# Binder Mutations Against a Maleylpyruvate Isomerase Domain Protein

The target is the mycothiol-dependent maleylpyruvate isomerase metal-binding domain-containing protein from Micromonosporaceae.

Target sequence: MTVAEPHPARPSEVRAVAAYRQVREATAALLAQGPPGVGAEPVAHCPGWTVRDLVAHLVEICARVHGRVTGSTPGPVPDGGLPELLDEWERLSGPVEEFLAGPGSMDRNILVMDAFTHELDLRQALGVPPPVDHSALPVASGVLLTGLSASLDGHGLPPLTVETEHGRHVAGTGVPVATMSGPWHEVYLSLAGRRTTAQIRSLRWSADPGRWLPAFTWGPFRVPESAVAEPAR

Starting binder sequence: MEEDFAFAFIQYMIITSKNRPSGDGSREHLKESIRFFYNMATEEQKERLKKYFKENDDEDEIFREVFLEVVEEEEEE

Co-folded model of the target and the binder:
């Protein structure tokens, strides 16, 4: 009987560059396998956006970061379809990924969070399951949990344990008084403004969730008024 | 070295400002988002944010205007 390898004293950090690159490559692969005209499909997580609009947004962010790291004025997002957008994203990505390969930092992690959240929005729009073993998940989740923690503190609410199949995290300052648990994808989307009050309540709570619900509107994320499609039965 | 969350998120919001919805509601949404990060910031971090917008007047004019409104409202009396 052999002793299992010791658990690390703290988890290995995933570099932002690997996480961002995985999002960009996964997005391109998902679109390449999509039907003709997929660019016109609506993105329910982002009301008013088509798939093309979502990709154009990612390219626009990449272009603006590219301009900042190279000292140049960002060019316009291409007018063309998805192939032209994906080509532009790849062309811009070299200097941006070089920036992301630098020392760990919140500004790098936030860029990963934006990109990964939109990959999830795309997967929902295409009817594709959430990813398995995606390197962006720990990075992006860390950003969202920091935001929830700040929101709980700002509301004067007691700390909350957030639990998924990937582990536990205490949001807020102090000793947690309750637990919110669920599948990682549902918890993630709840933190990222993609779930209604009713959907957040439907997670597993160790106490009445009512007092914590206001904290799920934070920063740019608002609890939507209408549910995005529930997972298929 | 851990980076200032409020400062970093404000920078991200500046980068994404072009994609904000237009109309009266969108300006108020932006203002509340900025207020969230401003209020969580320490006094030192707030001074960094104010200095940033003073020294970088070529940023999004609407974003800068709304940020300065938040500063005025939160530091009023």
């Amino acid at each position: 009987m052999t002793v299992a390898e010791p658990h690390p004293a703290r988890p290995s950090e995933v570099r932002a560059v690997a996480a961002y690159r995985q999002v960009r490559e996964a997005t391109a692969a998902l679109l390449a396998q999509g039907p003709p005209g997929v660019g016109a499909e609506p993105v329910a997580h982002c009301p008013g956006w088509t798939v093309r609009d979502l990709v154009a947004h990612l390219v626009e962010i990449c272009a603006r970061v590219h301009g900042r790291v190279t000292g140049s004025t960002p060019g316009p997002v291409p007018d063309g379809g998805l192939p032209e957008l994906l080509d532009e994203w790849e062309r811009l990505s070299g200097p941006v990924e070089e920036f992301l390969a630098g020392p760990g930092s919140m500004d790098r992690n936030i860029l990963v969070m934006d990109a990964f959240t939109h990959e999830l929005d795309l997967r929902q729009a295409l009817g594709v399951p959430p990813p398995v073993d995606h390197s962006a998940l720990p990075v992006a989740s860390g950003v969202l949990l920091t935001g929830l923690s700040a929101s709980l503190d700002g509301h004067g609410l007691p700390p909350l344990t957030v639990e998924t199949e990937h582990g536990r995290h205490v949001a807020g300052t102090g000793v947690p008084v309750a637990t919110m648990s669920g599948p990682w994808h549902e918890v993630y989307l709840s933190l990222a403004g993609r779930r209604t009050t009713a959907q957040i309540r439907s997670l597993r709570w160790s106490a009445d969730p009512g007092r914590w619900l206001p904290a799920f509107t934070w920063g740019p994320f608002r609890v939507p008024e209408s549910a995005v499609a529930e997972p298929a039965r | 070295m851990e980076e200032d969350f409020a400062f970093a998120f404000i920078q991200y919001m500046i980068i994404t400002s072009k994609n904000r919805p237009s109309g009266d509601g969108s300006r108020e949404h932006l203002k509340e988002s900025i207020r969230f990060f401003y209020n969580m910031a320490t006094e030192e971090q707030k001074e960094r944010l104010k200095k940033y917008f003073k020294e970088n007047d070529d940023e999004d004019e609407i974003f800068r205007e709304v940020f300065l409104e938040v500063v005025e409202e939160e530091e009023e009396e």

The structures and binding effects described here are plausible, but all are computed predictions, not measurements.

## 1. Glu3Ile, Phe9Leu and Glu59Gln

The parent sequence, meaning the best design so far, is at first the starting binder. A mutant changes Glu3 in the leading loop to Ile, Phe9 in helix 1 to Leu, and Glu59 in a later loop to Gln. How does it compare?

Predicted affinity falls sharply, and the parent sequence stays. In the parent, binder Phe9 lies against the target's Ile110, Met113, Trp218 and Pro220, Glu59 forms a salt bridge with the target's Arg68, and Glu3 has no lasting partner. The model cannot place this mutant reliably, so its new contacts are unknown. Gln carries no charge to pair with Arg68, which may contribute, but the three mutations cannot be separated.

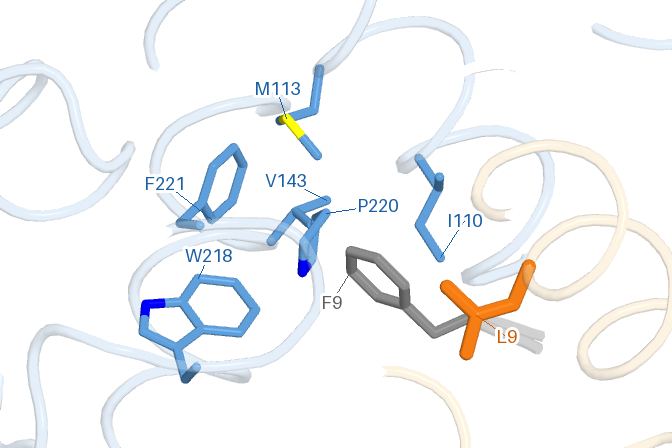
Close-up of Phe9Leu, with the old side chain gray, the new one orange and the target's Ile110, Met113, Val143, Trp218, Pro220 and Phe221 blue. Here and below, any dashes link polar atoms that lie close in one sampled model; the text counts only contacts that most of the models share.

## 2. Glu3Gln

Position 3 is now changed alone, from Glu to Gln. The size hardly alters, but the negative charge goes. Does that matter?

Predicted binding is essentially unchanged, so the parent sequence is kept. Neither Glu3 nor Gln3 holds a steady contact with the target, which probably explains why the lost charge counts for little. Elsewhere, binder His29 loses its hydrogen bond to the backbone of the target's Pro220, without a clear effect on the result.

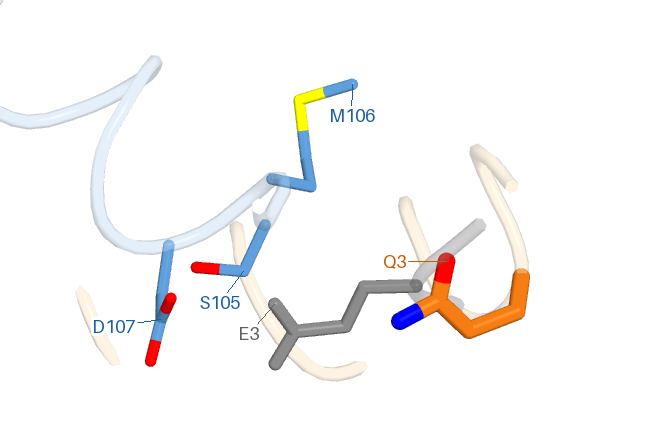
Close-up of Glu3Gln beside the target's Ser105, Met106 and Asp107.

## 3. Ile15Met

Residue 15 lies in helix 1. This mutant replaces branched Ile with unbranched, more flexible Met. Which does the target prefer?

The mutant is predicted to strengthen binding, and it becomes the parent sequence. Ile15 touches the target's Ile61, Arg64, Val65 and Arg68, and its backbone bonds to Arg64. Met15 keeps Arg64, Val65 and Arg68 but gives up Ile61 and that backbone bond. The neighboring Ile14 also loses a backbone bond to Arg64, while binder Ser33 gains a hydrogen bond to Arg222. A tally of contacts doesn't explain the gain; perhaps the flexible side chain settles more easily between the arginines.

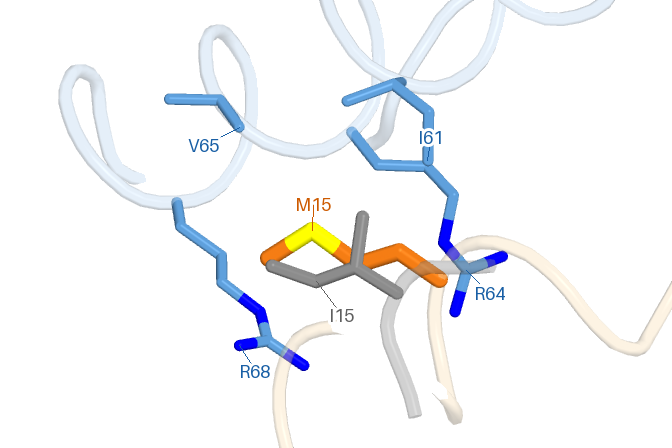
Close-up of Ile15Met beside the target's Ile61, Arg64, Val65 and Arg68.

## 4. Glu3Tyr, Tyr52Thr and Glu59Asp

This mutant puts a large aromatic ring at loop position 3, trims Tyr52 in helix 3 to Thr, and shortens the acid at loop position 59. Is the combination tolerated?

It is predicted to weaken binding, and the parent sequence remains. Glu3 only skims the target's Ser105 and Met106, and Tyr3 has no steady contact. Tyr52 has a slight contact with Arg68 that Thr52 lacks. Glu59 pairs with Arg68, whereas Asp59 merely comes near Arg64; the shorter acid may not reach its old partner. Binder Gln11 also loses its hydrogen bond to Arg68. The share of each mutation is unknown.

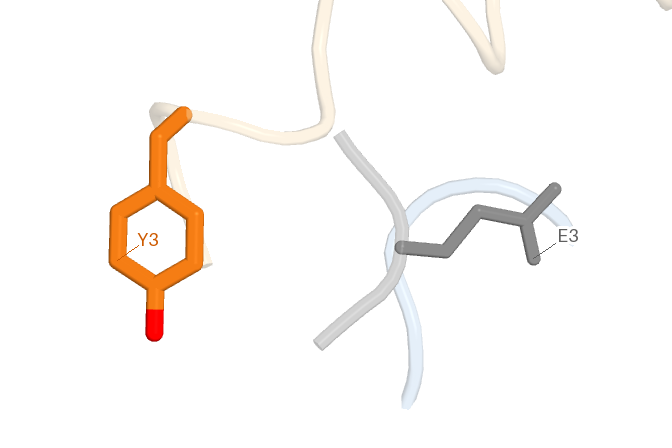
Close-up of Glu3Tyr, with the old binder laid onto the new pose; no target residue is close enough to be drawn.

## 5. Phe9Glu

Position 9 in helix 1 is tested by itself, with an acidic side chain in place of the aromatic ring. What happens?

By the model, the mutant is much less likely to bind, so the parent sequence stands. Phe9 rests on Ile110, Met113, Trp218 and Pro220 of the target; Glu9 keeps only Ile110. A negative charge is probably a poor match for this largely nonpolar patch. The disturbance spreads: binder Phe36 leaves Trp218 and Gln11 loses its bond to Arg68. His29 exchanges a bond to the Pro220 backbone for one to Arg222, and Phe5 gains contact with Ala150.

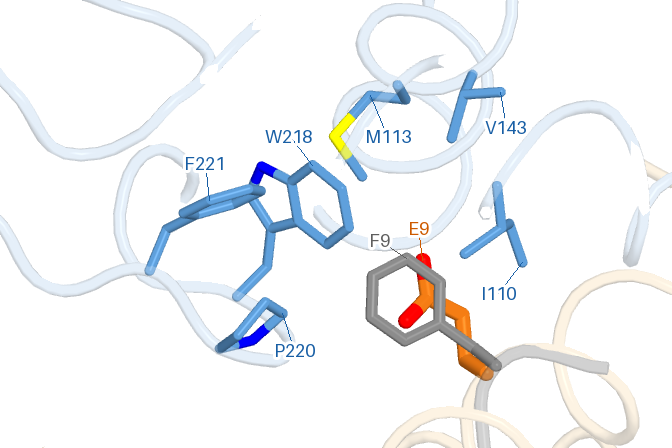
Close-up of Phe9Glu beside the target's Ile110, Met113, Val143, Trp218, Pro220 and Phe221.

## 6. Glu3Asp, Thr16Ser and Asn19Ser

Here the acid at loop position 3 is shortened, and two polar residues of helix 1, Thr16 and Asn19, both become the smaller Ser. Does trimming help?

Predicted affinity rises, and all three mutations carry forward in the new parent sequence. Asn19 bonds to and touches the target's Glu60. Ser19 bonds to both His57 and Glu60, adds a backbone bond to Glu60, and lies against Trp49 and His57. Ser16 has looser contact with His57 and Ile61 than Thr16 did, and Asp3 stays at the margin, as Glu3 was. Nearby, binder Ser17 bonds to Arg64 and the Lys18 backbone bonds to Glu60. Smaller side chains may let the helix end sit closer, though no single mutation can be credited.

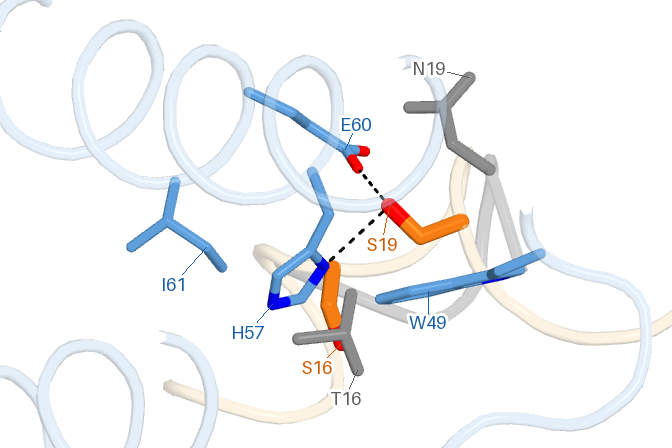
Close-up of Asn19Ser and Thr16Ser beside the target's Trp49, His57, Glu60 and Ile61.

## 7. Glu2Asp, Gln11Ile and Met15Ile

This mutant shortens the acid at loop position 2, makes position 11 in helix 1 nonpolar, and returns position 15 to Ile. Can the parent absorb these changes?

Predicted binding is reduced, and the parent sequence is unchanged. Ile15 regains Ile61 and the backbone bond to Arg64, yet the mutant still ranks lower. Gln11 bonds to the target's Arg68; Ile11 only grazes it, presumably because its side chain cannot hydrogen-bond. The backbone bond between binder residue 2 and Met106 disappears, as do Ser17's bond to Arg64 and Phe5's contacts with Ile110 and Val143. The three effects remain entangled.

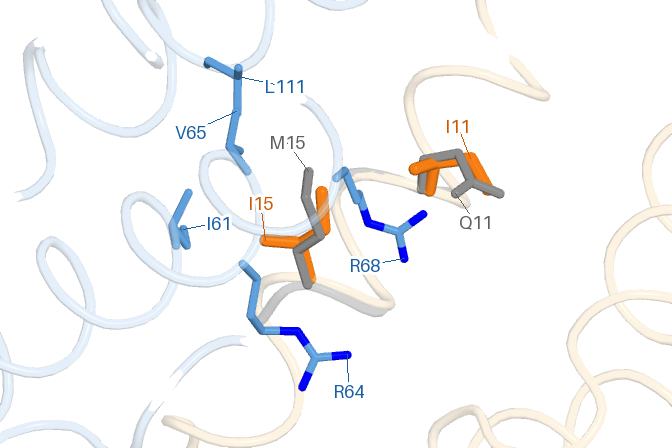
Close-up of Met15Ile and Gln11Ile beside the target's Ile61, Arg64, Val65, Arg68 and Leu111.

## 8. Ser19Phe, Phe36Glu and Tyr52Leu

Now a bulky ring replaces Ser19 in helix 1, an acid replaces Phe36 in helix 2, and Leu replaces Tyr52 in helix 3. How do these swaps fare?

The predicted loss of binding is large, and the parent sequence holds its place. Phe36 covers the target's Ala150, Ser151, Trp218 and Gly219, but Glu36 retains only Trp218. Phe19 still touches His57 and Glu60 but loses every hydrogen bond Ser19 made there. Leu52 lacks even Tyr52's slight contact with Arg68. Charge at position 36 likely suits this surface badly, although the other mutations may share the blame.

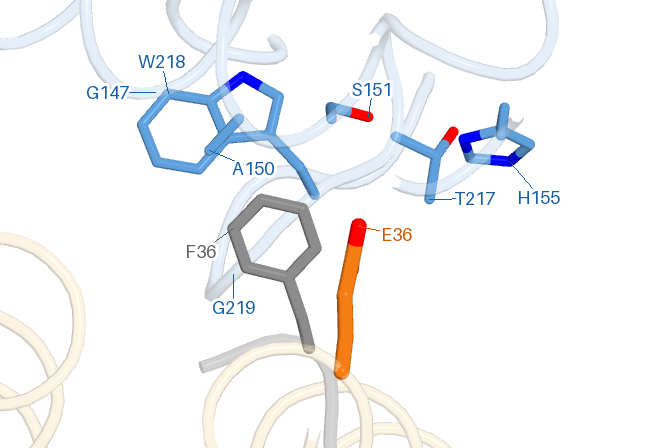
Close-up of Phe36Glu beside the target's Gly147, Ala150, Ser151, His155, Thr217, Trp218 and Gly219.

## 9. Glu2Ala, Gln11Phe and Ser33Tyr

Loop residue Glu2 becomes Ala, while Gln11 in helix 1 and Ser33 in helix 2 both receive aromatic rings. Does the extra surface pay?

Predicted affinity drops steeply, so the parent sequence continues. Ser33 bonds to the Gly219 backbone and to Arg222 of the target; Tyr33 instead lies against Gly219 and Pro220. Phe11 rests on Arg68 but cannot replace Gln11's hydrogen bond, and residue 2 loses its backbone bond with Met106. Added bulk may not repay the lost polar contacts, but the mutations aren't tested apart.

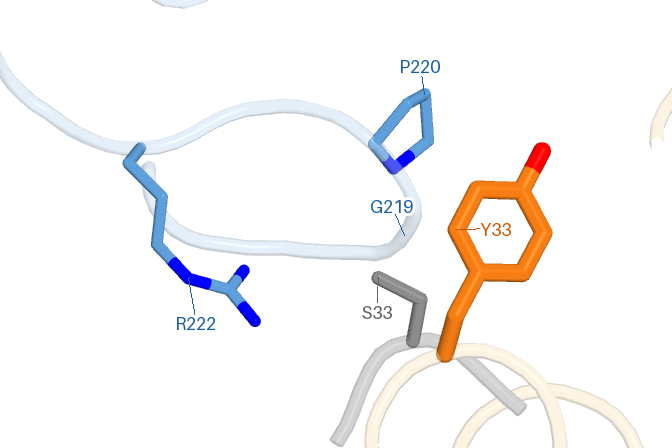
Close-up of Ser33Tyr beside the target's Gly219, Pro220 and Arg222.

## 10. Met1Asn, Ala8Leu and Lys18Arg

The first loop residue becomes polar, Ala8 in helix 1 grows to Leu, and Lys18 near the end of that helix becomes Arg, keeping its positive charge. Is this an improvement?

The mutant is less likely to bind, by the model, and the parent sequence stays. Both Ala8 and Leu8 touch the target's Met106 and Asp107, so the larger side chain gains no new partner. Arg18 keeps Glu60 but loses the backbone bond to it, and its charge sits close to the target's Arg64, a likely source of repulsion. Position 1 has no steady contact either way. Binder Phe5 leaves Ile110, and Ser17 loses its bond to Arg64.

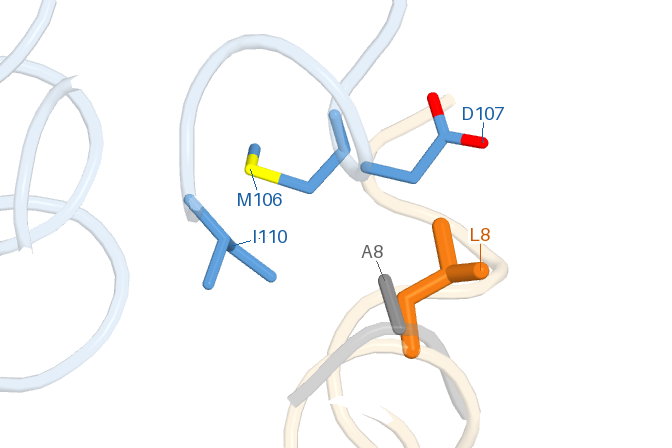
Close-up of Ala8Leu beside the target's Met106, Asp107 and Ile110.

## 11. Ile14Phe, Lys18Leu and Ser19Asn

All three mutations fall in helix 1: a larger ring at 14, a neutral side chain at 18, and a return to Asn at 19. What is the result?

This mutant is predicted to weaken binding and isn't carried forward. Asn19 keeps a hydrogen bond to the target's Glu60 but loses Ser19's contacts with Trp49 and His57. Leu18 moves from Glu60 to Arg64; without a positive charge, it probably suits acidic Glu60 less well. Residue 14 stays peripheral, near Arg64 and Arg68. Gln11's bond to Arg68 and Phe5's contacts with Ile110 and Val143 are also gone.

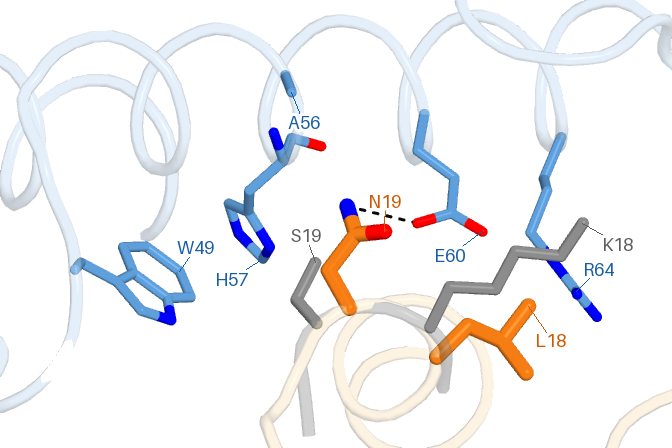
Close-up of Ser19Asn and Lys18Leu beside the target's Trp49, Ala56, His57, Glu60 and Arg64.

## 12. Glu2Ser, Phe9Asn and Lys18His

Ser enters at loop position 2, while helix 1 receives a small polar residue at 9 and His at 18. Does polarity serve any better here?

Predicted binding is reduced, leaving the parent sequence in place. In this parent, Phe9 reaches the target's Ile110, Met113, Trp218, Pro220 and Phe221; Asn9 holds only Ile110, perhaps because it is smaller and polar. Ser2 keeps the backbone bond with Met106 and adds one with Asp107. His18 gives up Glu60 for a hydrogen bond to Arg64. Phe5 again loses Ile110 and Val143. The decline belongs to the set.

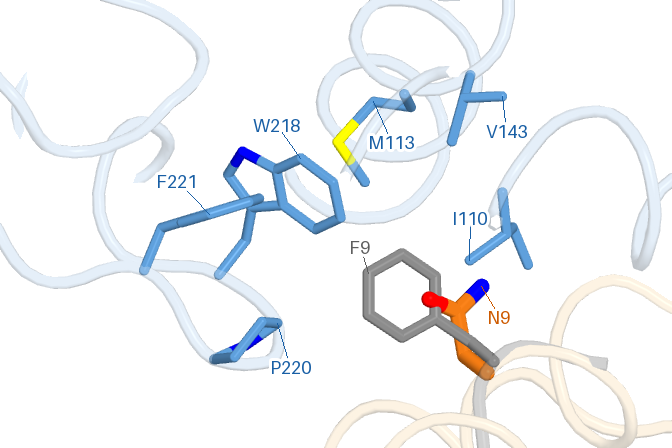
Close-up of Phe9Asn beside the target's Ile110, Met113, Val143, Trp218, Pro220 and Phe221.

## 13. Phe9Met, Ser19Thr and Glu32Gln

Position 9 now receives a nonpolar but non-aromatic side chain, Ser19 gains a methyl group as Thr, and Glu32 in helix 2 loses its charge. Are these gentler swaps accepted?

Predicted affinity falls heavily, and the parent sequence persists. Met9 touches Ile110 and Pro220 but misses the target's Met113, Trp218 and Phe221, so it may not replace the broad face of an aromatic ring. Thr19 still bonds to His57 and gains a backbone bond to Trp49, but loses its bonds to Glu60. Residue 32 remains at the fringe near Arg222. Which mutation costs most is unresolved.

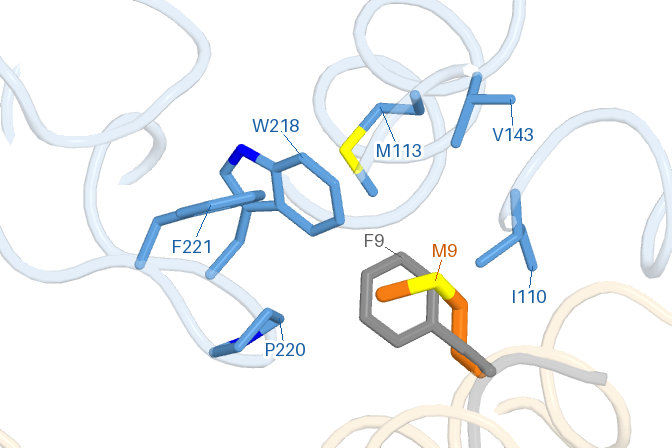
Close-up of Phe9Met beside the target's Ile110, Met113, Val143, Trp218, Pro220 and Phe221.

## 14. Ala8Val

Only Ala8 in helix 1 changes, to the slightly larger, branched Val. Is there room?

The mutant is predicted to weaken binding, so the parent sequence is retained. Val8 keeps the target's Met106 and Asp107 and even adds Ile110. Yet binder Phe5 loses Ile110 and Val143, and Ser17 loses its bond to Arg64. The added bulk may displace these neighbors.

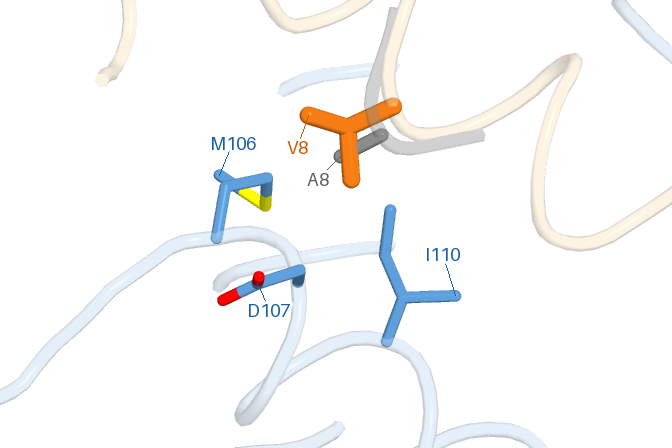
Close-up of Ala8Val beside the target's Met106, Asp107 and Ile110.

## 15. Met15Trp

Met15 in helix 1 is replaced, alone, by the much larger, rigid ring system of Trp. Does greater reach help?

Predicted binding is reduced, and the parent sequence stays as it is. Trp15 keeps Arg64, Val65 and Arg68 and adds the target's Leu111, but Phe5 loses Ile110 and Val143. The large side chain possibly gains its own contact at its neighbors' expense.

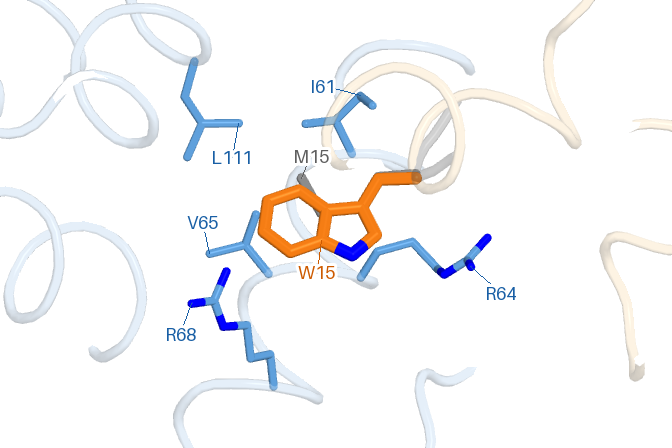
Close-up of Met15Trp beside the target's Ile61, Arg64, Val65, Arg68 and Leu111.

## The best design

The best design overall is the mutant from section 6, which also carries Ile15Met from section 3. It differs from the starting binder by Glu3Asp, Ile15Met, Thr16Ser and Asn19Ser, and is predicted to bind far better.

Final binder sequence: MEDDFAFAFIQYMIMSSKSRPSGDGSREHLKESIRFFYNMATEEQKERLKKYFKENDDEDEIFREVFLEVVEEEEEE

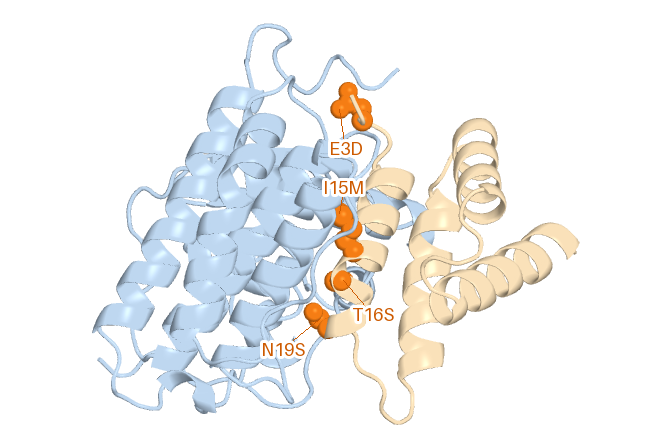
The whole final complex, with the target pale blue, the binder pale orange and the side chains that differ from the start shown as orange spheres.

## What this target wants from a binder

The predictions favor an aromatic residue at position 9, facing the target's Ile110, Met113, Trp218, Pro220 and Phe221. Every replacement tried there ranks lower, though only Glu was tested alone. Phe36 covers Ala150 and Trp218, where an acid looks unwise. Phe5, never mutated, loses contacts with Ile110 or Val143 in many weaker mutants, so it seems worth protecting.

Position 8 favors small Ala: Val alone is worse, and Leu is worse in company. Position 15 favors flexible Met over Ile or bulky Trp.

Around the target's charged residues, polar partners matter. Gln11 and Glu59 both engage Arg68, and Ser33 holds Gly219 and Arg222; their replacements all appear in weaker mutants, but never alone. At the end of helix 1, Ser19 reaches His57 and Glu60, and Asn, Thr and Phe look less suitable, again only in combinations. Lys18 beside Glu60 carries the same doubt. Position 3 seems forgiving, since Gln changes nothing noticeable.

Overall, the predictions favor keeping the aromatic core, matching charge and polarity at the rim, and avoiding bulk where the helix sits close. More contacts at one position do not guarantee a better predicted binder.